Replacements in a nanobody designed against a bacterial PqqD family protein

The target was a bacterial PqqD family protein, or possibly one domain of it: MYRKNPRVLETDLAHELILLDPGTGEMFSLNETGRRVWRALPADSAIALARELEAALEVDLETAERDVRALLHRLRASDLIQAE

The starting nanobody, numbered sequentially along its chain, was: QVQLVESGGGMVQPGGSLRLSCAASGFTSGILFDAWVRRAPGKGPEWVSTILVSLGTTYYADSVKGRFTISRDNAKNTLYLQMNSLKPEDTALYYCARLVFRGSDGISRPLTYWGQGTQVTVSS

Computed backbone of the complex, before any changes:
């Protein structure tokens, strides 16, 4: 189970999403794929998110799952999401 | 290649006001945010406020909401922080920063340029 850290502030731009952690002042940019993953939270699993990307972006599931797992790892390492 | 110079700091009594300025020079391209960050004695850096240069959207730390206002003069390429109702807790070295985002895969951090800081001291 993955969910957004509720303190994170968002700036939604045409092709990127900017995240701001007001606790640290750190900022991050998510590309279009990252924005879709972020907007799909909360999610039960990485594979659930990967199936959404497979359908939405017409990419194969194996590639989508790899990219989603890498992205979730980085988001969690930056305290932007919480995992249960 | 980007230079940021803060000014406008000084000593003020509680309840007073100051306006900080940050003059920027040099060229940058990409998605630009300007920010104020402060460092109080014996503490780590604390984010104060951020503005999206293109659209003027603003964000504030809870500790300064309603008292501080971030703004820009685009013609002068200058960032401002209007500080009202100052408290002793606002005493700090205030830095301006420019955060530059250029597209990348997945998630990325900005390239950040910093000024040298301007001191604000609020004492009774």
């Amino acid at each position: 189970m993955y969910r957004k850290n509720p303190r994170v502030l968002e700036t939604d731009l045409a092709h990127e999403l900017i995240l701001l952690d007001p606790g640290t002042g750190e900022m991050f940019s998510l590309n279009e794929t990252g924005r879709r993953v972020w907007r799909a939270l909360p999610a039960d699993s990485a594979i659930a998110l990967a199936r959404e990307l497979e359908a939405a972006l017409e990419v194969d599931l194996e590639t989508a799952e790899r990219d989603v797992r890498a992205l979730l790892h980085r988001l969690r390492a930056s305290d932007l999401i919480q995992a249960e | 290649q980007v230079q940021l110079v803060e000014s406008g700091g000084g000593m003020v009594q509680p309840g007073g006001s100051l306006r900080l300025s940050c003059a920027a020079s040099g060229f940058t391209s990409g998605i630009l945010f300007d920010a104020w960050v402060r460092r109080a004695p014996g503490k780590g850096p604390e984010w104060v406020s951020t503005i999206l240069v293109s659209l003027g959207t603003t964000y504030y730390a809870d500790s300064v909401k309603g008292r501080f206002t971030i703004s820009r003069d685009n013609a002068k390429n200058t960032l401002y922080l209007q500080m009202n109702s100052l408290k002793p807790e606002d005493t700090a070295l205030y830095y301006c920063a420019r955060l530059v985002f250029r597209g990348s895969d997945g998630i990325s951090r900005p390239l950040t340029y910093w000024g040298q800081g301007t001191q604000v001291t609020v004492s009774s």

Every structure described here, and every gain, loss or lack of change in binding, was computed rather than measured.

Design 1 carried Tyr59→Asn + Ile107→Tyr. In the binder's CDR2, Tyr59 had rested on target Leu9 and Leu20 and hydrogen-bonded to Thr11 and the Glu10 backbone. In CDR3, Ile107 had lain against target Phe28, Leu30, Leu71 and Arg74, with a backbone hydrogen bond to Arg74. The design was predicted to bind worse than the starting sequence, which remained the incumbent. Tyr107 reached target Leu75 and hydrogen-bonded to Ser78 but lost Leu71 and the Arg74 bond, while Asn59 only grazed Leu9 and Thr11. New packing by binder Trp47 and Pro110 apparently could not offset these losses.

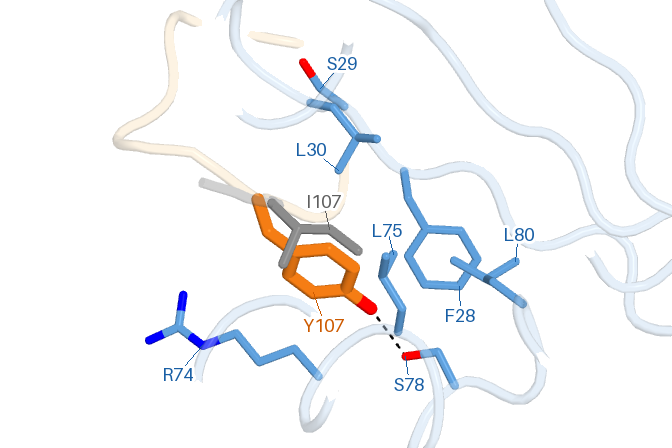
Binder Ile107→Tyr, with the old side chain gray, the new one orange, and target residues including Phe28, Arg74 and Ser78 blue. Here and below, any dashes link polar atoms that lie close in one sampled model; a bond that most other predictions lack is treated as absent in the text.

Design 2 combined Leu99→Ile + Ile107→Leu, both in CDR3. Leu99 had touched target Met27, and Ile107 the largely hydrophobic patch around Phe28 and Leu30. Predicted binding was about the same, and the incumbent stayed. Ile99 kept the Met27 contact, while Leu107 traded target Leu71 for Leu75 and Leu80. Exchanging aliphatic side chains of equal size probably preserved most of the packing.

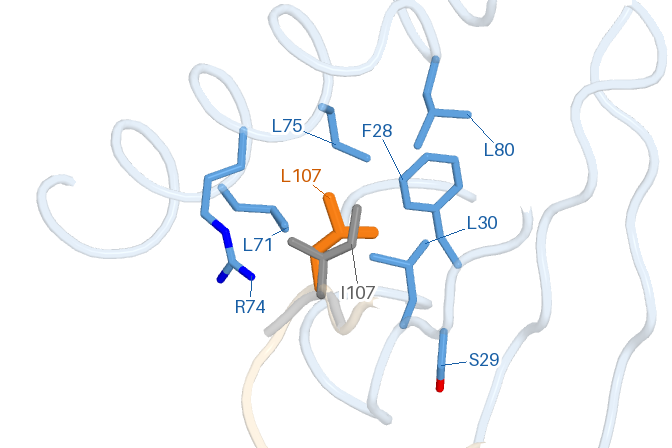
Binder Ile107→Leu among target Phe28, Leu30, Leu71, Leu75 and Leu80.

Design 3 made Tyr59→Leu + Ile107→Arg, changing the tyrosine on the target's Leu9 to Thr11 strand and the isoleucine on the Phe28 patch. It was expected to be a far weaker binder than the incumbent. No reliable bound arrangement emerged. Leucine lacks tyrosine's hydroxyl and arginine would bring charge among the target's leucines, so either could have been responsible.

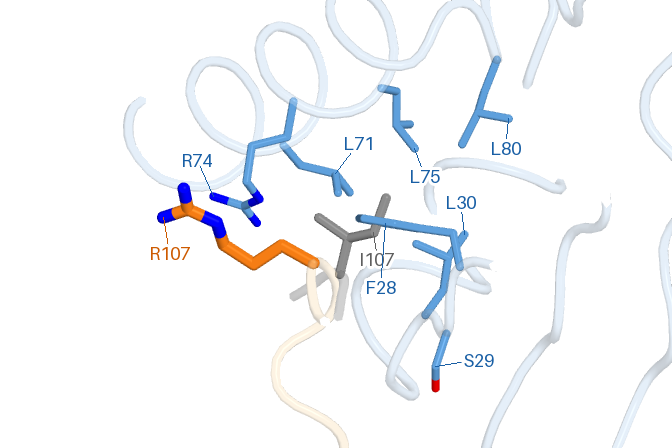
Binder Ile107→Arg with target Phe28, Leu30, Leu71 and Arg74.

Design 4 introduced Ser104→Arg in CDR3, where the serine had only brushed target Asn31. It was a better predicted binder and became the incumbent. Arg104 made a backbone hydrogen bond to Asn31, and the neighbouring binder Asp105 gained one too. No new salt bridge appeared, so the benefit may have come from how the loop sat against Asn31 more than from the added charge.

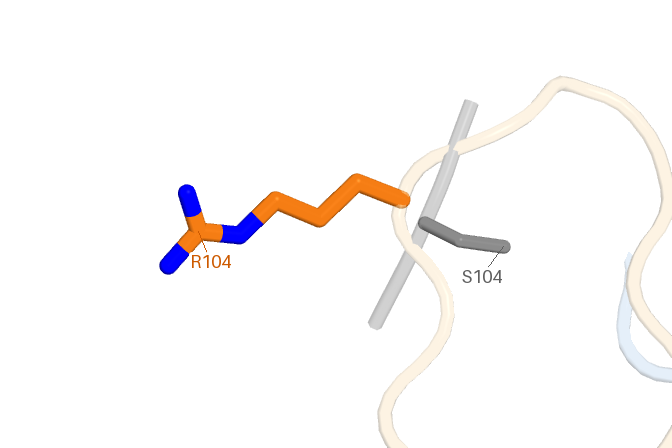
Binder Ser104→Arg, with no target residue near enough to be drawn.

Design 5 applied Tyr59→Thr + Ile107→Val. In the new incumbent, Tyr59 had contacted target Leu9 and hydrogen-bonded to Thr11, and Ile107 had met Phe28, Leu30, Leu71, Arg74 and Leu75. The design was predicted to bind far worse and was dropped. It could not be placed on the target with confidence. Both side chains were shorter, which may have loosened two separate parts of the interface at once.

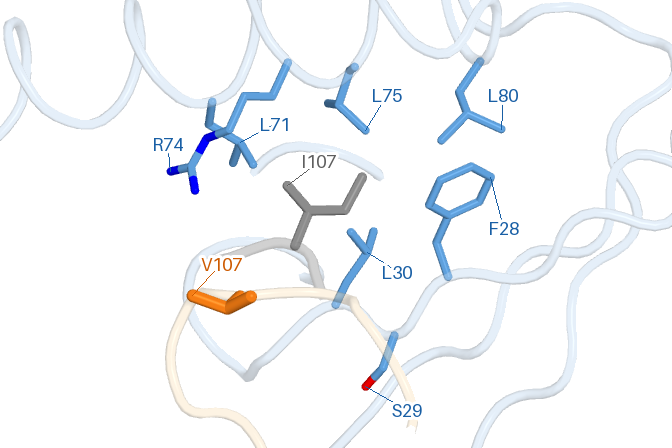
Binder Ile107→Val, laid onto the earlier design's pose, beside target Phe28, Leu30 and Leu75.

Design 6 paired Ile31→Arg + Ser108→Tyr. Ile31, in CDR1, had leaned on target Leu13 and Glu16, while Ser108, in CDR3, had shared a backbone-to-backbone hydrogen bond with target Ser29. The result was a far poorer predicted binder than the incumbent, with no dependable pose. Arginine might have spoiled the nonpolar contact with Leu13, or the bulky tyrosine might have crowded the paired backbones.

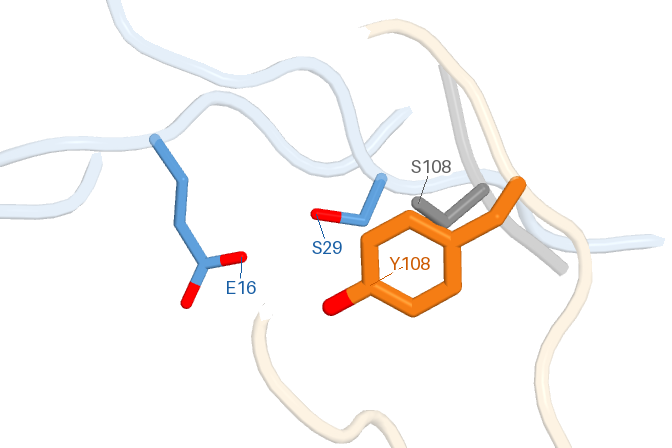
Binder Ser108→Tyr near target Glu16 and Ser29.

Design 7 carried Gly106→Ala + Ser108→Thr, at CDR3 positions whose backbones had hydrogen-bonded to those of target Asn31 and Ser29, respectively. It was expected to bind about as well as the incumbent, which was retained. Both bonds survived, as main-chain bonds often do after modest side-chain changes. Ala106 added a contact with target Leu71, while binder Tyr59 lost its packing against Leu9, and these effects may have cancelled.

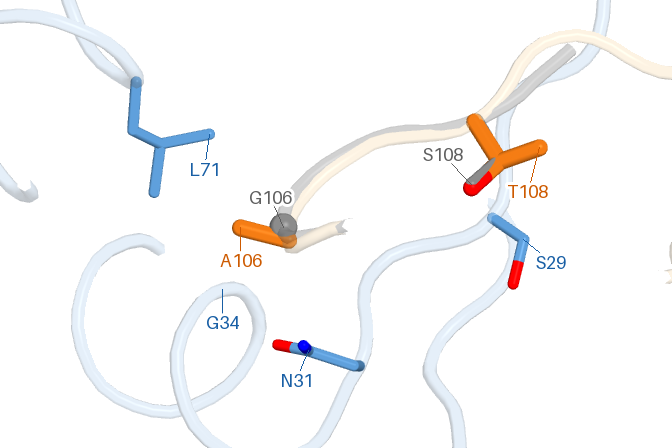
Binder Gly106→Ala + Ser108→Thr with target Ser29, Asn31, Gly34 and Leu71.

Design 8 made Asp105→Thr + Ile107→Tyr in CDR3. Asp105 had formed a backbone hydrogen bond to target Asn31, and Ile107 had occupied the Phe28 patch. This design was predicted to bind far worse than the incumbent, and its position on the target was uncertain. Tyr107 had also been part of design 1, suggesting that a large ring suited the patch poorly, although neither design isolated it.

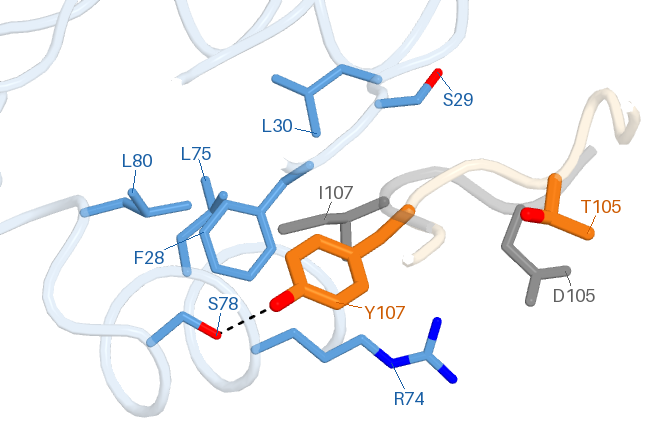
Binder Asp105→Thr + Ile107→Tyr with target Phe28, Leu30, Arg74 and Ser78.

Design 9 combined Tyr59→Gly + Phe101→Leu. Tyr59 had engaged target Leu9 and Thr11, and Phe101, in CDR3, had spread across the strand residues Ile18, Met27, Phe28 and Ser29. A far weaker binder was expected, and the incumbent stood. The modelling gave no trustworthy complex. Removing both aromatic rings probably sacrificed much of the surface that covered the target's strands.

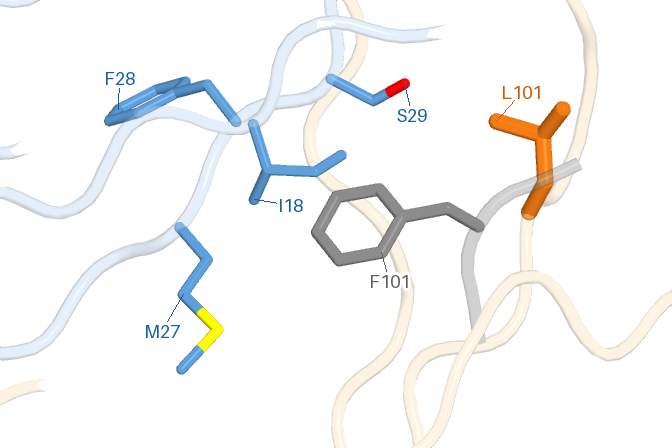
Binder Phe101→Leu beside target Ile18, Met27, Phe28 and Ser29.

Design 10 introduced Phe101→Trp + Arg109→Tyr in CDR3. Phe101 had covered the target strands around Met27, and Arg109 had formed a salt bridge with target Glu26 while lying against Phe28. It was a far poorer predicted binder and was set aside. No clear binding mode was found. Tyrosine could not supply the charge for the salt bridge, and tryptophan may have been too large for the phenylalanine's place.

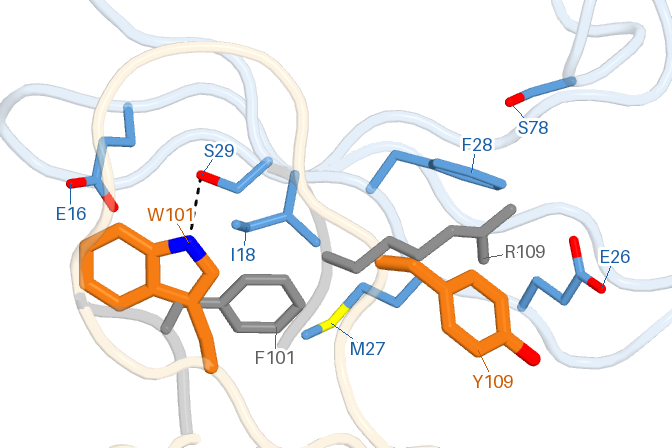
Binder Phe101→Trp + Arg109→Tyr with target Ile18, Glu26, Met27 and Phe28.

Design 11 made the single replacement Asp105→Gly, at a residue that had held a backbone hydrogen bond to target Asn31. It was predicted to bind worse than the incumbent. Gly105 hardly reached Asn31, and binder Arg104 lost its own bond to that residue. Glycine allows a backbone more freedom, so this stretch of CDR3 may have become less firmly positioned.

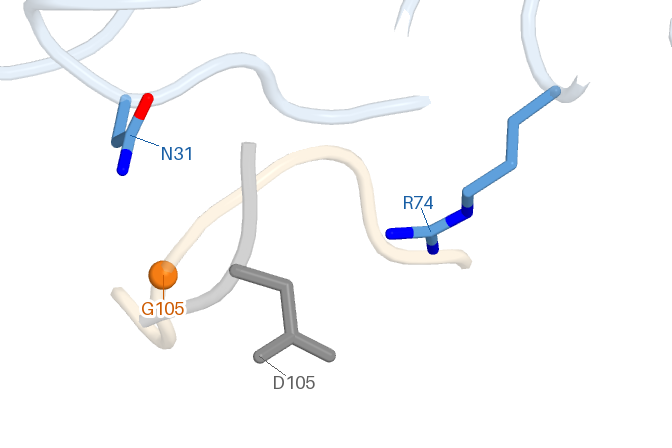
Binder Asp105→Gly near target Asn31 and Arg74.

Design 12 paired Leu52→His + Asp105→Gly. Leu52, in CDR2, had made only glancing contact with target Thr11 and Leu13, and Asp105 had bonded to Asn31. The design was expected to be a weaker binder than the incumbent. His52 remained peripheral, and this time Gly105 kept the backbone bond, but Arg104 again lost its own. That shared loss suggested that glycine at 105 unsettled its neighbour.

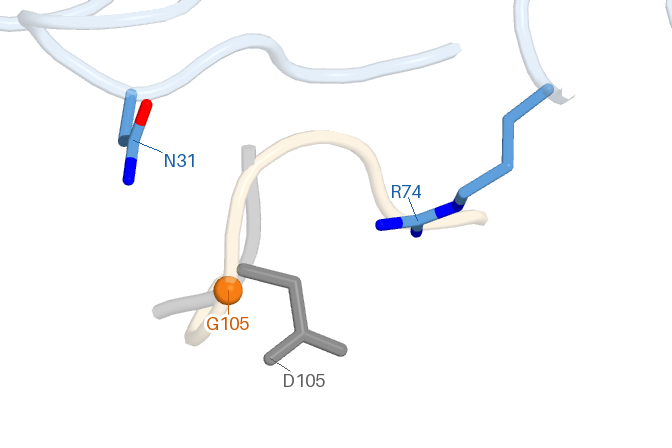
Binder Asp105→Gly in design 12, with target Asn31 and Arg74.

Design 13 carried Thr58→Ala + Ile107→Leu. Thr58, in CDR2, had made no consistent target contact, whereas Ile107 had sat among target Phe28, Leu30, Leu71, Arg74 and Leu75. Predicted to bind better, it became the incumbent, with both replacements joining Arg104. Leu107 exchanged Leu71 for Leu80, and Ala58 stayed off the interface. Leucine may have fitted the patch more comfortably, but it had brought no gain alongside Ile99 in design 2, so the contacts did not settle which replacement helped.

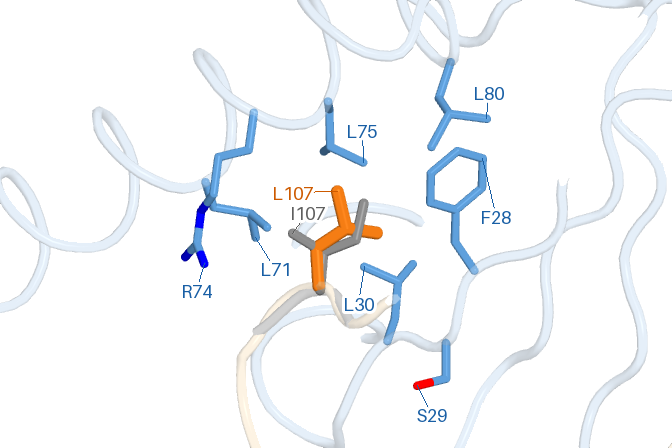
Binder Ile107→Leu with target Phe28, Leu30, Leu71, Arg74, Leu75 and Leu80.

Design 14 introduced Leu99→Trp, where the leucine had rested against target Met27. It was a far poorer predicted binder than the incumbent. Trp99 still touched Met27, so the contacts did not explain the drop. One possibility was that the large indole strained the packing of nearby binder side chains.

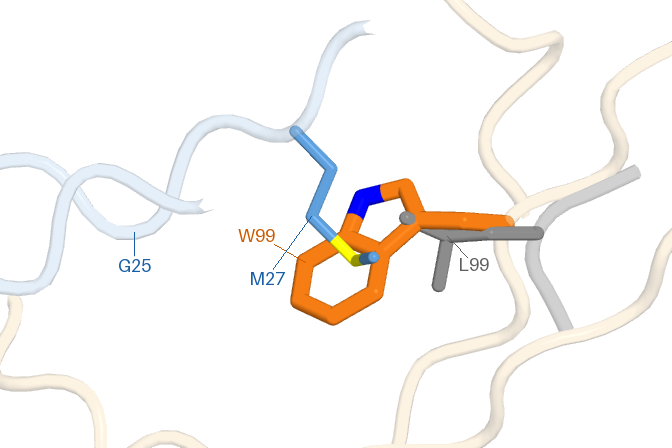
Binder Leu99→Trp beside target Gly25 and Met27.

Design 15 made Ile31→Val in CDR1, where the isoleucine had contacted target Leu13 and Glu16. It was expected to be a far weaker binder and was not kept. Val31 held on to Leu13 but no longer met Glu16. Valine is only one carbon smaller, so the size of the effect suggested that reach toward these target loop residues mattered greatly.

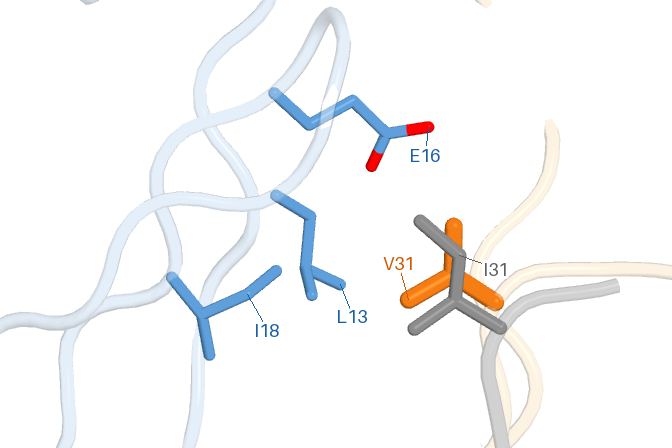
Binder Ile31→Val with target Leu13, Glu16 and Ile18.

Design 16 combined Thr57→Ile + Gly106→Ala. Thr57, in CDR2, had lacked any lasting target contact, and Gly106 had paired with the backbone of target Asn31. This design was expected to be a stronger binder and took over as the incumbent. Ala106 kept the bond and added packing against target Leu71, Ile57 lightly touched Thr11, and binder Leu107 lost Leu80. The extra nonpolar contact plausibly helped, though Ala106 had given no net gain with Thr108 in design 7 and could not take the credit alone.

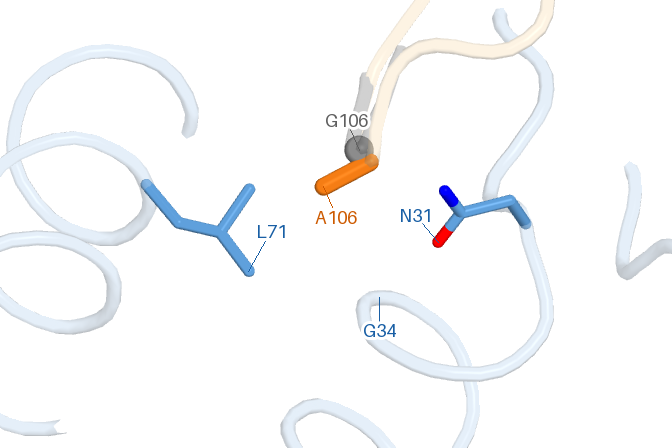
Binder Gly106→Ala near target Asn31, Gly34 and Leu71.

Design 17 applied Ile57→Val + Leu107→Val. Ile57 had skimmed target Thr11, and Leu107 had nestled against Phe28, Leu30, Arg74 and Leu75, with a backbone hydrogen bond to Arg74. It was predicted to bind worse than the incumbent. Val57 had no stable contact, while Val107 kept all of leucine's partners and added Leu71. The shorter side chains may have packed less snugly, but the contacts alone gave little explanation.

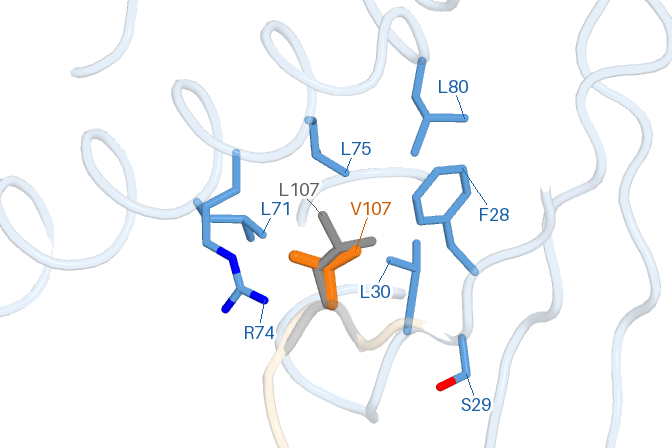
Binder Leu107→Val among target Phe28, Leu30, Leu71, Arg74 and Leu75.

Design 18 paired Phe33→Thr + Ser108→Gly. Phe33, in CDR1, had covered target Ile18 and Met27, and Ser108 had bonded to the Ser29 backbone. The outcome was a far poorer predicted binder, leaving the incumbent in place. Thr33 retained only Met27, and Gly108 kept the backbone bond. Binder Leu52 and Leu55 gained packing against target Thr11 and Leu13, respectively, and Asp105 paired with the Asn31 backbone. The missing ring, a more flexible CDR3, or both probably outweighed those additions.

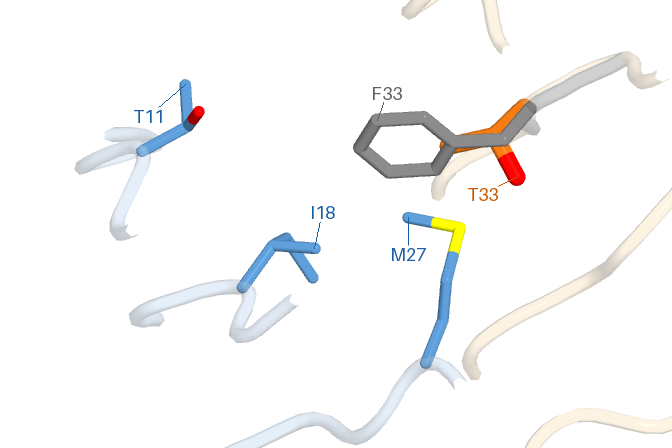
Binder Phe33→Thr beside target Thr11, Ile18 and Met27.

Design 19 carried Ala106→Phe + Leu107→Trp. Ala106 had touched target Leu71 and bonded to the Asn31 backbone, and Leu107 had occupied the Phe28 patch. It was predicted to bind far worse than the incumbent. Phe106 kept its contacts and extended to target Thr33, Gly34 and Asp67, and binder Ser108 gained a hydrogen bond to Ser29. Trp107 picked up Leu71 but lost Leu75 and the backbone bond to Arg74. Despite the wider footprint, adjacent large rings may have kept the loop from seating well.

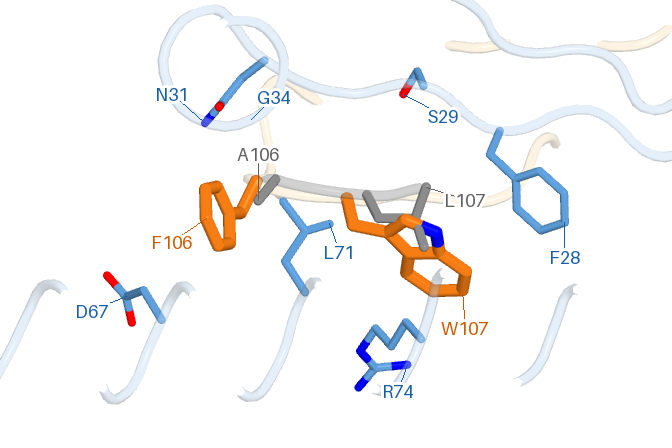
Binder Ala106→Phe + Leu107→Trp with target Phe28, Asn31, Asp67, Leu71 and Arg74.

Design 16 was the best overall and a far better predicted binder than the start, with a confidently modelled interface. It carried Thr57→Ile + Thr58→Ala + Ser104→Arg + Gly106→Ala + Ile107→Leu.

Its sequence was: QVQLVESGGGMVQPGGSLRLSCAASGFTSGILFDAWVRRAPGKGPEWVSTILVSLGIAYYADSVKGRFTISRDNAKNTLYLQMNSLKPEDTALYYCARLVFRGRDALSRPLTYWGQGTQVTVSS

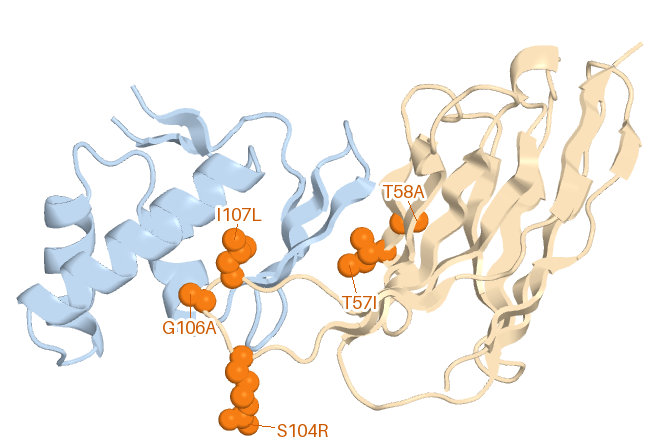
The whole final complex, with the target pale blue, the binder pale orange, and side chains that differ from the start as orange spheres.

The predictions favored a binder that covered the target's strands with hydrophobic and aromatic side chains. Binder Phe33 and Phe101 lay over target Ile18 and Met27, Leu99 met Met27, and Tyr59 combined packing with hydrogen bonds to Glu10 and Thr11. Binder Ile31 supplied the reach to target Leu13 and Glu16, and Arg109 a positive charge for Glu26. Binder Trp47 and Thr50 also made contact but were never varied.

Within CDR3, the predictions favored backbone hydrogen bonds from positions 104 to 106 to target Asn31, and from 108 to Ser29. The preferred loop had arginine at 104, the only improvement isolated by a single replacement, followed by aspartate at 105, a small alanine at 106 against target Leu71, a medium aliphatic leucine at 107 on the Phe28 patch, and serine at 108, where threonine also seemed tolerated.

Single replacements argued against valine at binder position 31, tryptophan at 99 and glycine at 105. Paired replacements argued, less specifically, against removing the rings at 33, 59 and 101, enlarging 101, losing the charge at 109, putting arginine or valine at 107, or placing large aromatics at 106 to 108. Side chains sized to the surface, with the backbone bonds intact, appeared to matter more than a wider footprint.